Scientist: A tryptophan on a loop stands out in this site, beside helices rich in charged residues. The target is a HEPN domain protein from unclassified Candidatus Bathyarchaeota.

Target: MKTIVTKKKKEEELIQQVKEWHKLAKHDIEKAEDDLNRGWYSDSCFYSQQACEKILKAFLRSRGVIMRGHKIEELIMVSKEHGLEVEDLIERREMLEELSDQYLAPRYPNFRGKTARKIEDYTEDFAKSCLGVVRKIWERVRKKLKQTLEKANWEST

Starting minibinder: MKKPKLNGKEREKFEESMRLRELLRILDIMDYEVMEAKDEYRELDNADPEIVKEFKKLLKYMRKAIQRFRKIERKLD

Computed backbone of the complex, before any changes:
């Protein structure tokens, strides 16, 4: 009896944490879209990386997984192990690694010196590619989170 | 070339916009890190609810500042 009450309280807090991460990811997608439309392509890529990381953390948290790190390709591999359908994205690992780089690349252009993309070298097409990956992951996570949240609400009643 | 050459006042406005965008990225990273710290703290067996409350207050204040800076930056751009 005591553990049943404790489990219900823990489940409600987990759902709230998932909702918080998911809402922040939505705000970052909106920032990435706005930056893309205004021609700030490097910033759009940065917020695309931020959104993707938060979306995947929301999913993993909903599965009871805490994972640190900023590498999208690593977060996606663990997410696949927990039921996210992302095989097509894993086949394009190089794009995931380029997206991961956007956490640092826009902040430290000269850090990558010899191979780095300068702010003025960011293209609309590259920013669209980053945002496209994020939108695919967003939709798949949204579907999985909807199923999980509906089941939790059903069981809580 | 990628961008046209700017003169005088146009360059000052562009540089101010770039500085504000850098600040916004910093604030958004800080918001993310505070969110992670809050969630990790909640996982401790004896987490103090007053500390969780302080994390939530910090996030609320930071997000208000972020909103204000975004409005300023949008007017410059």
């Amino acid at each position: 009896m005591k553990t049943i009450v404790t489990k219900k309280k823990k489940e409600e807090e987990l759902i709230q944490q998932v909702k918080e991460w998911h809402k922040l990811a939505k705000h970052d997608i909106e920032k990435a879209e706005d930056d893309l439309n205004r021609g700030w392509y490097s910033d759009s890529c940065f917020y695309s990386q931020q959104a993707c990381e938060k979306i995947l953390k929301a999913f993993l948290r909903s599965r009871g997984v805490i994972m640190r790190g900023h590498k999208i390709e690593e977060l996606i591999m663990v997410s696949k192990e927990h039921g996210l359908e992302v095989e097509d994205l894993i086949e394009r690992r190089e794009m995931l690694e380029e997206l991961s780089d956007q956490y640092l690349a826009p902040r430290y252009p000269n850090f990558r010196g010899k191979t780095a993309r300068k702010i003025e070298d960011y293209t609309e097409d590259f920013a669209k590619s980053c945002l496209g990956v994020v939108r695919k992951i967003w939709e798949r996570v949204r579907k999985k989170l909807k199923q999980t949240l509906e089941k939790a609400n059903w069981e809580s009643t | 070339m990628k961008k046209p050459k700017l003169n005088g006042k146009e360059r000052e406005k562009f540089e101010e916009s770039m500085r504000l965008r850098e600040l916004l990225r910093i604030l958004d990273i800080m918001d993310y890190e505070v969110m992670e710290a809050k969630d990790e703290y909640r996982e401790l067996d004896n987490a103090d609810p007053e500390i969780v409350k302080e994390f939530k207050k910090l996030l609320k204040y930071m997000r208000k500042a972020i909103q204000r800076f975004r409005k300023i930056e949008r007017k410059l751009d």

Colleague: That is the target's Trp40. The binder's first helix runs from there past the target's Phe46 and Tyr47 to its Trp21, and the second helix reaches its Asp34 and Arg38. Every structure and verdict here is computed, resting on a prediction model's rating of the interface and not on an experiment.

Scientist: What does Arg25→Tyr + Met35→Tyr + Glu43→Ile do to the binder's first helix?

Colleague: The modelled interface deteriorates sharply, with no reliable pose. Arg25 and Glu43 can no longer form salt bridges to the target's Asp43 and Arg61, and a ring may crowd Met35's place against the target's Trp21 and Leu24. Any could be responsible.

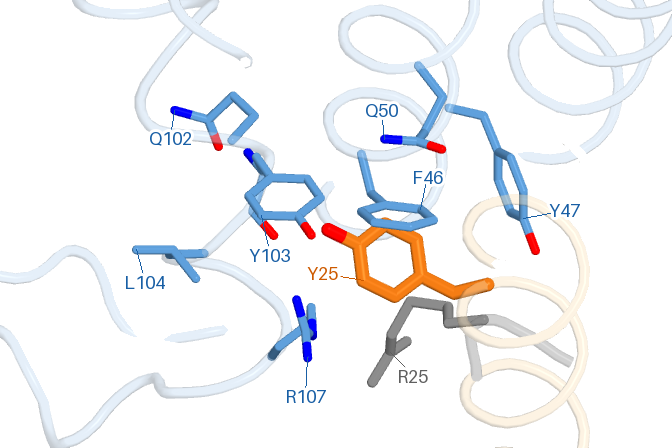
Arg25→Tyr near target Phe46, Tyr47 and Arg107, with the old side chain gray, the new orange and target residues blue. Each close-up shows one of several predicted models, with close polar atoms joined by dashes; some don't hold up in repeat predictions, and the text doesn't count them.

Scientist: And Arg21→Asp?

Colleague: It is predicted to be severely damaging. Arg21 lies against the target's Trp40 and pairs with its Asp35 and Asp43. Aspartate would probably repel both, and the model cannot place the binder confidently.

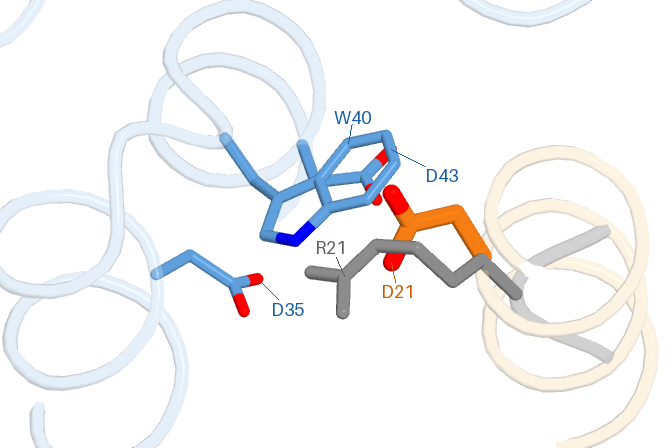
Arg21→Asp beside target Asp35, Trp40 and Asp43.

Scientist: What about Met18→Ser + Arg21→Asn?

Colleague: That candidate is far inferior by the score, its pose uncertain. Both original residues cover the target's Trp40, so short polar replacements probably leave the ring exposed, besides giving up the salt bridges.

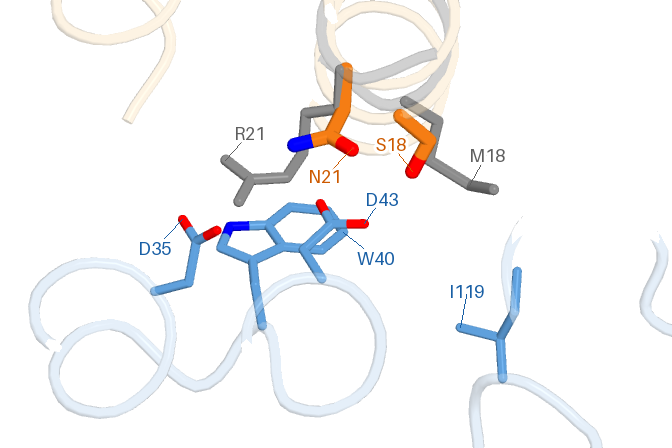
Met18→Ser + Arg21→Asn near target Asp35, Trp40 and Asp43.

Scientist: Lys2→Arg + Glu33→Pro + Met35→Phe?

Colleague: These are predicted to impair binding greatly, and no dependable pose emerges. Lys2 and Glu33 contribute little contact, but proline may disrupt the first helix, and phenylalanine may fit poorly against the target's Trp21 and Leu24.

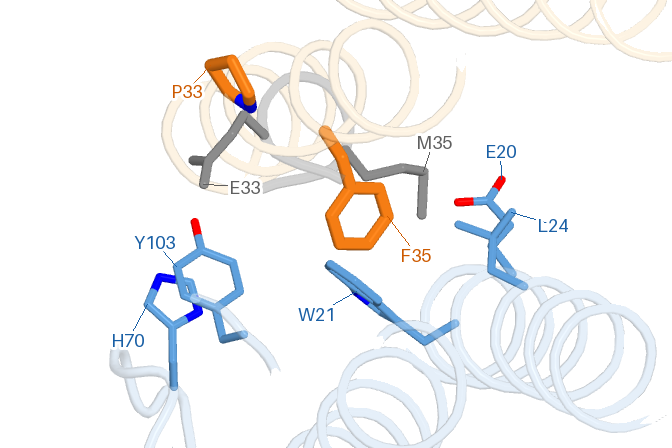
Glu33→Pro and Met35→Phe near target Trp21, Leu24 and Tyr103.

Scientist: How does Asp39→Ile fare?

Colleague: The modelled interface improves, making this the running best. Aspartate hydrogen-bonds to the target's Trp21 but sits near its negative Glu20. Isoleucine packs against the target's Gln17, Trp21 and Ile66, so nonpolar contact and relief from repulsion seem to outweigh the lost bond.

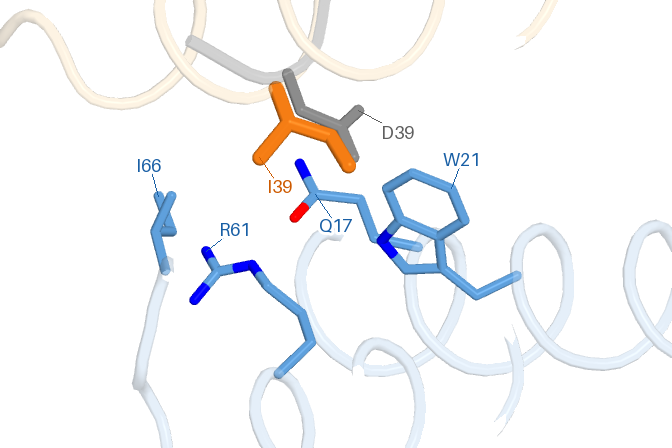
Asp39→Ile among target Gln17, Trp21 and Ile66.

Scientist: Building on that, Glu43→Pro + Asp77→Ser?

Colleague: The pair is predicted to be highly damaging, leaving the pose unresolved. Glu43 and the terminal Asp77 give up salt bridges to the target's Arg61 and Arg38, and proline may distort the end of the first helix.

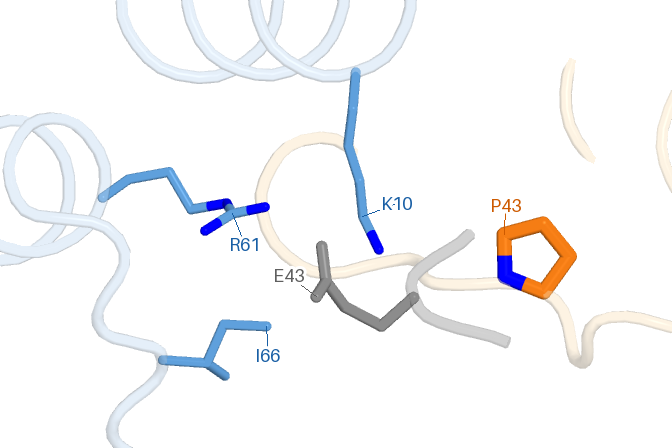
Glu43→Pro near target Arg61 and Ile66.

Scientist: Glu40→Met + Arg42→Met + Asp77→Asn?

Colleague: By the score it is much inferior, without a trustworthy pose. These residues pair with the target's Arg68, Glu13 and Arg38, respectively, and neutralizing all of them may cost too much.

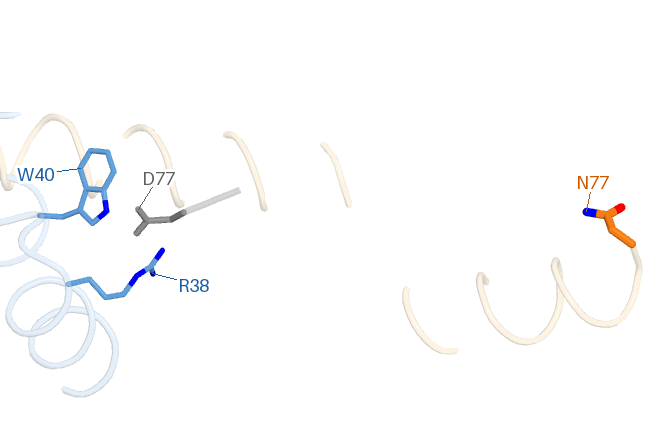
Asp77→Asn beside target Arg38 and Trp40.

Scientist: What happens with Ile39→Leu + Lys56→Asp?

Colleague: The modelled interface deteriorates. Leucine keeps the target's Gln17 and Trp21 but loses its Ile66, suggesting that isoleucine's shape fits better. Position 56, in the second helix, makes no lasting contact either way, though an indirect effect is possible.

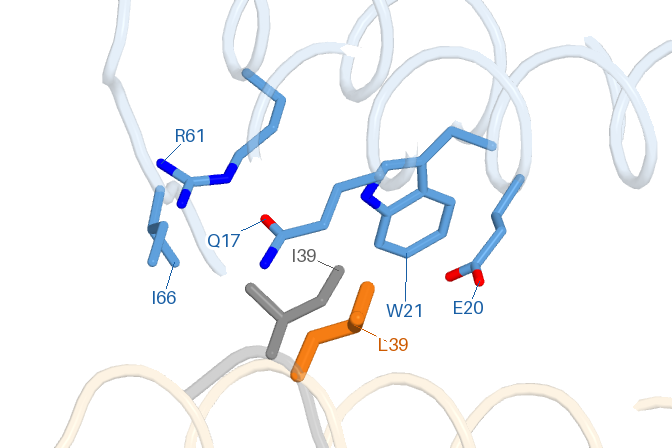
Ile39→Leu among target Gln17, Trp21 and Ile66.

Scientist: Tyr32→Gly + Met35→Leu + Glu43→Val?

Colleague: Together they are predicted to improve binding, and all enter the running best. Glycine surrenders tyrosine's extensive packing and its hydrogen bonds to the target's Glu53 and Lys57. Leu35 keeps methionine's contacts, while Val43 stays against the target's Ile66 without the Arg61 bridge. The binder's Asp28 gains a backbone hydrogen bond to the target's Lys54, and its Ile29 reaches the target's Tyr103. Perhaps the helix settles closer, but no single mutation can take the credit.

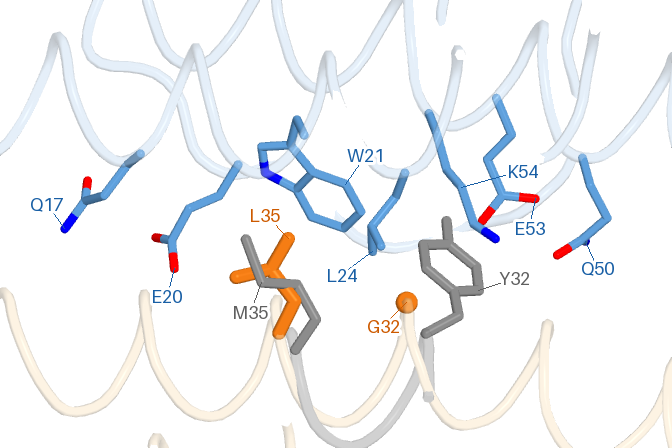
Tyr32→Gly and Met35→Leu near target Trp21, Leu24 and Lys54.

Scientist: In the second helix, Arg74→Lys?

Colleague: It is predicted to be tolerated, with essentially no change, so arginine stays. Lysine only grazes the target's Asp34 and Arg38. Losing the bridge to the first may be offset by less repulsion from the second.

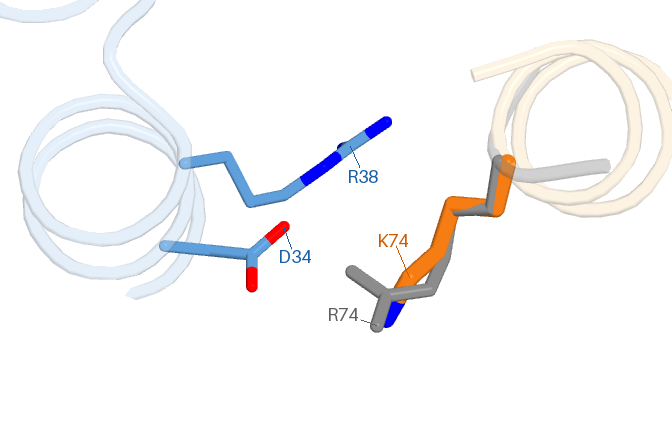
Arg74→Lys beside target Asp34 and Arg38.

Scientist: Gly32→Trp + Glu33→Gln?

Colleague: The modelled interface deteriorates drastically, and the placement becomes unreliable. Tryptophan may be too large beside the target's Trp21, Leu24 and Lys54, although tyrosine fits in earlier designs. Glutamine also forfeits the salt bridge Glu33 now makes with the target's Arg68.

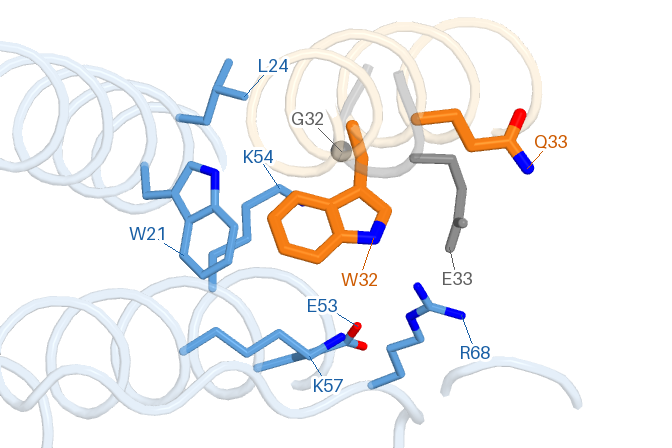
Gly32→Trp + Glu33→Gln near target Trp21, Lys54 and Arg68.

Scientist: Asp28→Asn + Asp77→Asn?

Colleague: This is predicted to be advantageous and becomes the running best. The binder's Asp28 sits near the target's own Asp28. Asparagine removes that repulsion, hydrogen-bonds to the target's Asp28, Lys31 and Gln50, and still packs against its Tyr47. Asn77 loses most of its contact with the target's Arg38 and Trp40, so position 28 is the likelier source of the gain, though neither is tested alone.

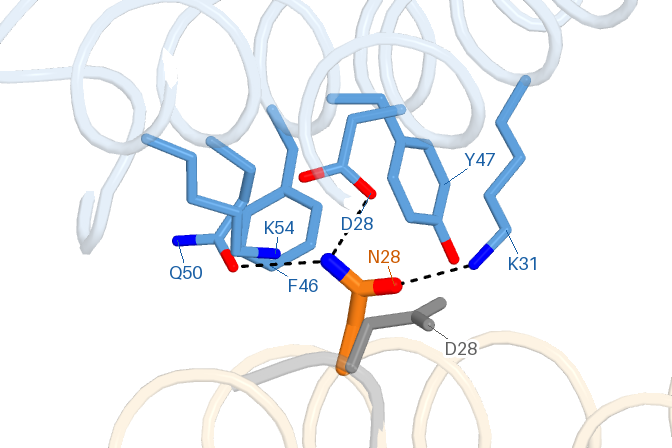
Asp28→Asn among target Asp28, Lys31, Tyr47 and Gln50.

Scientist: Arg63→Trp + Asn77→Trp?

Colleague: The candidate is inferior by the score. Both rings add packing: Trp63, in the second helix, on the target's Glu20 and Leu24, and Trp77 on its His27, Glu30, Lys31 and Asp34. These mostly polar surfaces may reward rings poorly, and the binder's Asn28 loses its bond to that Lys31.

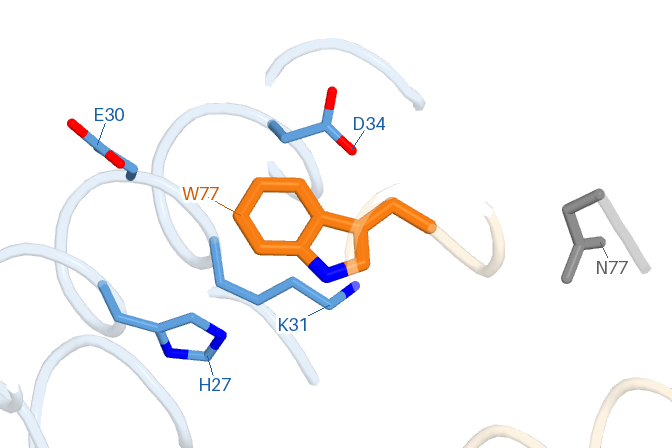
Asn77→Trp near target His27, Glu30, Lys31 and Asp34.

Scientist: Arg21→Asn + Glu36→Tyr?

Colleague: They are predicted to impair binding. Asn21 lacks the bridges to the target's Asp35 and Asp43 and hardly reaches its Trp40. Tyr36 packs on the target's Trp21, Ile66 and Arg68 but cannot replace glutamate's bridge to its Lys57. Either loss could matter.

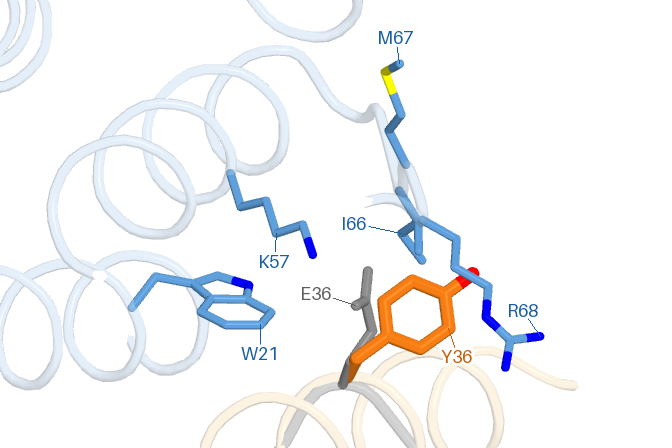
Glu36→Tyr near target Trp21, Lys57, Ile66 and Arg68.

Scientist: Glu40→Lys by itself?

Colleague: The modelled interface deteriorates. Packing against the target's Ile66 and Arg68 remains, but a salt bridge to that arginine becomes a meeting of positive charges, the likely cause. The binder's Glu33 loses its bridge there too.

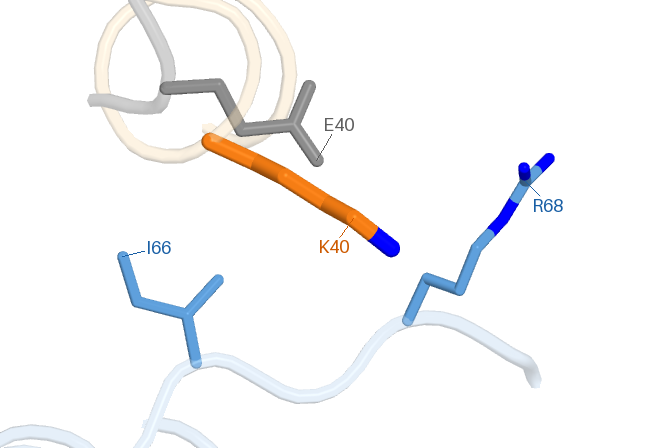
Glu40→Lys beside target Ile66 and Arg68.

Scientist: Arg42→Leu + Asp45→Leu + Arg63→Thr?

Colleague: That set is predicted to be very damaging, with no convincing pose. Leucine cannot keep Arg42's bridge to the target's Glu13. Asp45, in a loop, and Arg63 make little or no contact, so the contacts hardly explain so large a drop.

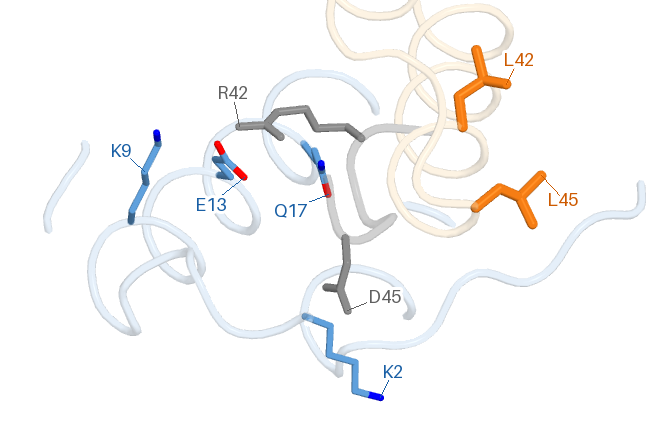
Arg42→Leu and Asp45→Leu near target Lys9, Glu13 and Gln17.

Scientist: Phe14→Met + Val43→Asn?

Colleague: It comes out inferior by the score. Met14 lets go of the target's Trp40, as does the binder's Met18, and polar Asn43 only brushes the target's Ile66. Nonpolar packing thins at both ends of the helix, plausibly explaining the decline.

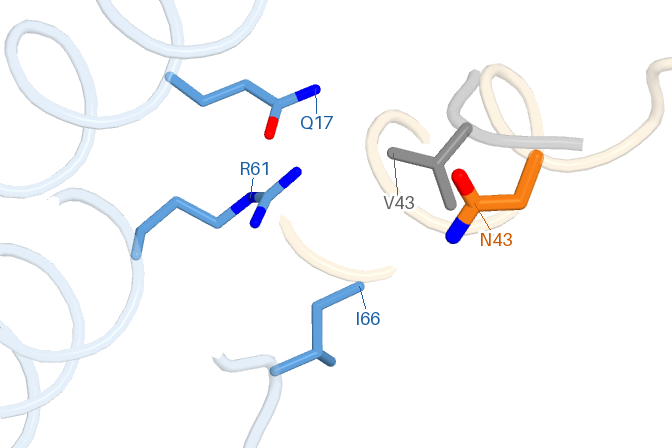
Val43→Asn near target Gln17, Arg61 and Ile66.

Scientist: Ile66→Gln + Glu73→Trp, in the binder's second helix?

Colleague: The combination is predicted to impair binding. Gln66 gains a hydrogen bond to the target's Lys31, while Trp73 trades a bridge to its Arg38 for packing on its Trp40. The binder's Phe14 and Met18 lose that ring, perhaps displaced, and its Arg21 loses the bridge to the target's Asp35.

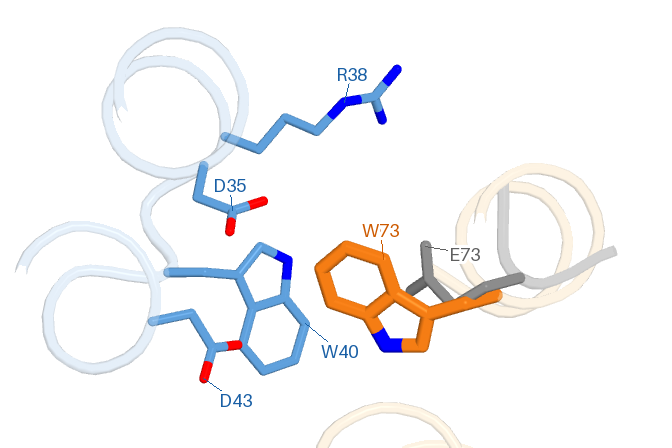
Glu73→Trp near target Asp35, Arg38, Trp40 and Asp43.

Scientist: Which design is best overall?

Colleague: The one carrying Asp28→Asn + Tyr32→Gly + Met35→Leu + Asp39→Ile + Glu43→Val + Asp77→Asn. It is far superior to the start by the score, with a confidently modelled interface.

Final binder: MKKPKLNGKEREKFEESMRLRELLRILNIMDGEVLEAKIEYRVLDNADPEIVKEFKKLLKYMRKAIQRFRKIERKLN

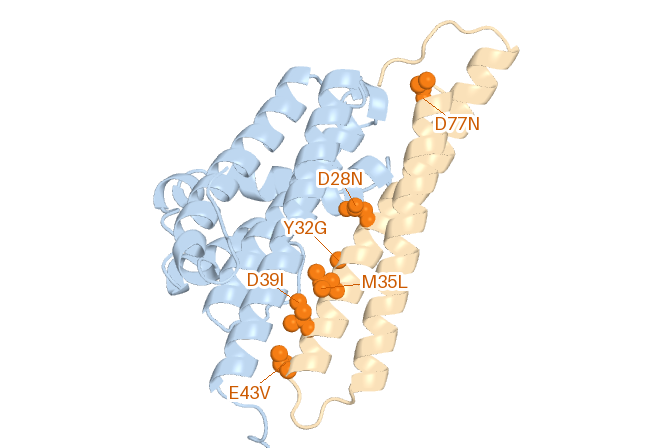
The final complex, with the target pale blue, the binder pale orange and side chains that differ from the start as orange spheres.

Scientist: So what does this target want from a binder?

Colleague: The predictions favor nonpolar packing at both ends of the first helix. Phe14 and Met18 cover the target's Trp40, while Leu35, Ile39 and Val43 line its Trp21, Leu24 and Ile66 patch. Between them, the best design has glycine at 32 and a neutral hydrogen-bonding Asn28.

They also favor matched charges, most clearly Arg21 against the target's Asp35 and Asp43, and Glu40 against its Arg68. The evidence for keeping Arg25, Glu36, Arg42 and Glu73 comes only from combined mutations, and position 74 accepts lysine.

Avoid reversing the charge at 21 or 40, or placing acids at 28 and 39, near the target's own. Helix prolines and added aromatic rings appear only in inferior candidates, though always alongside other mutations.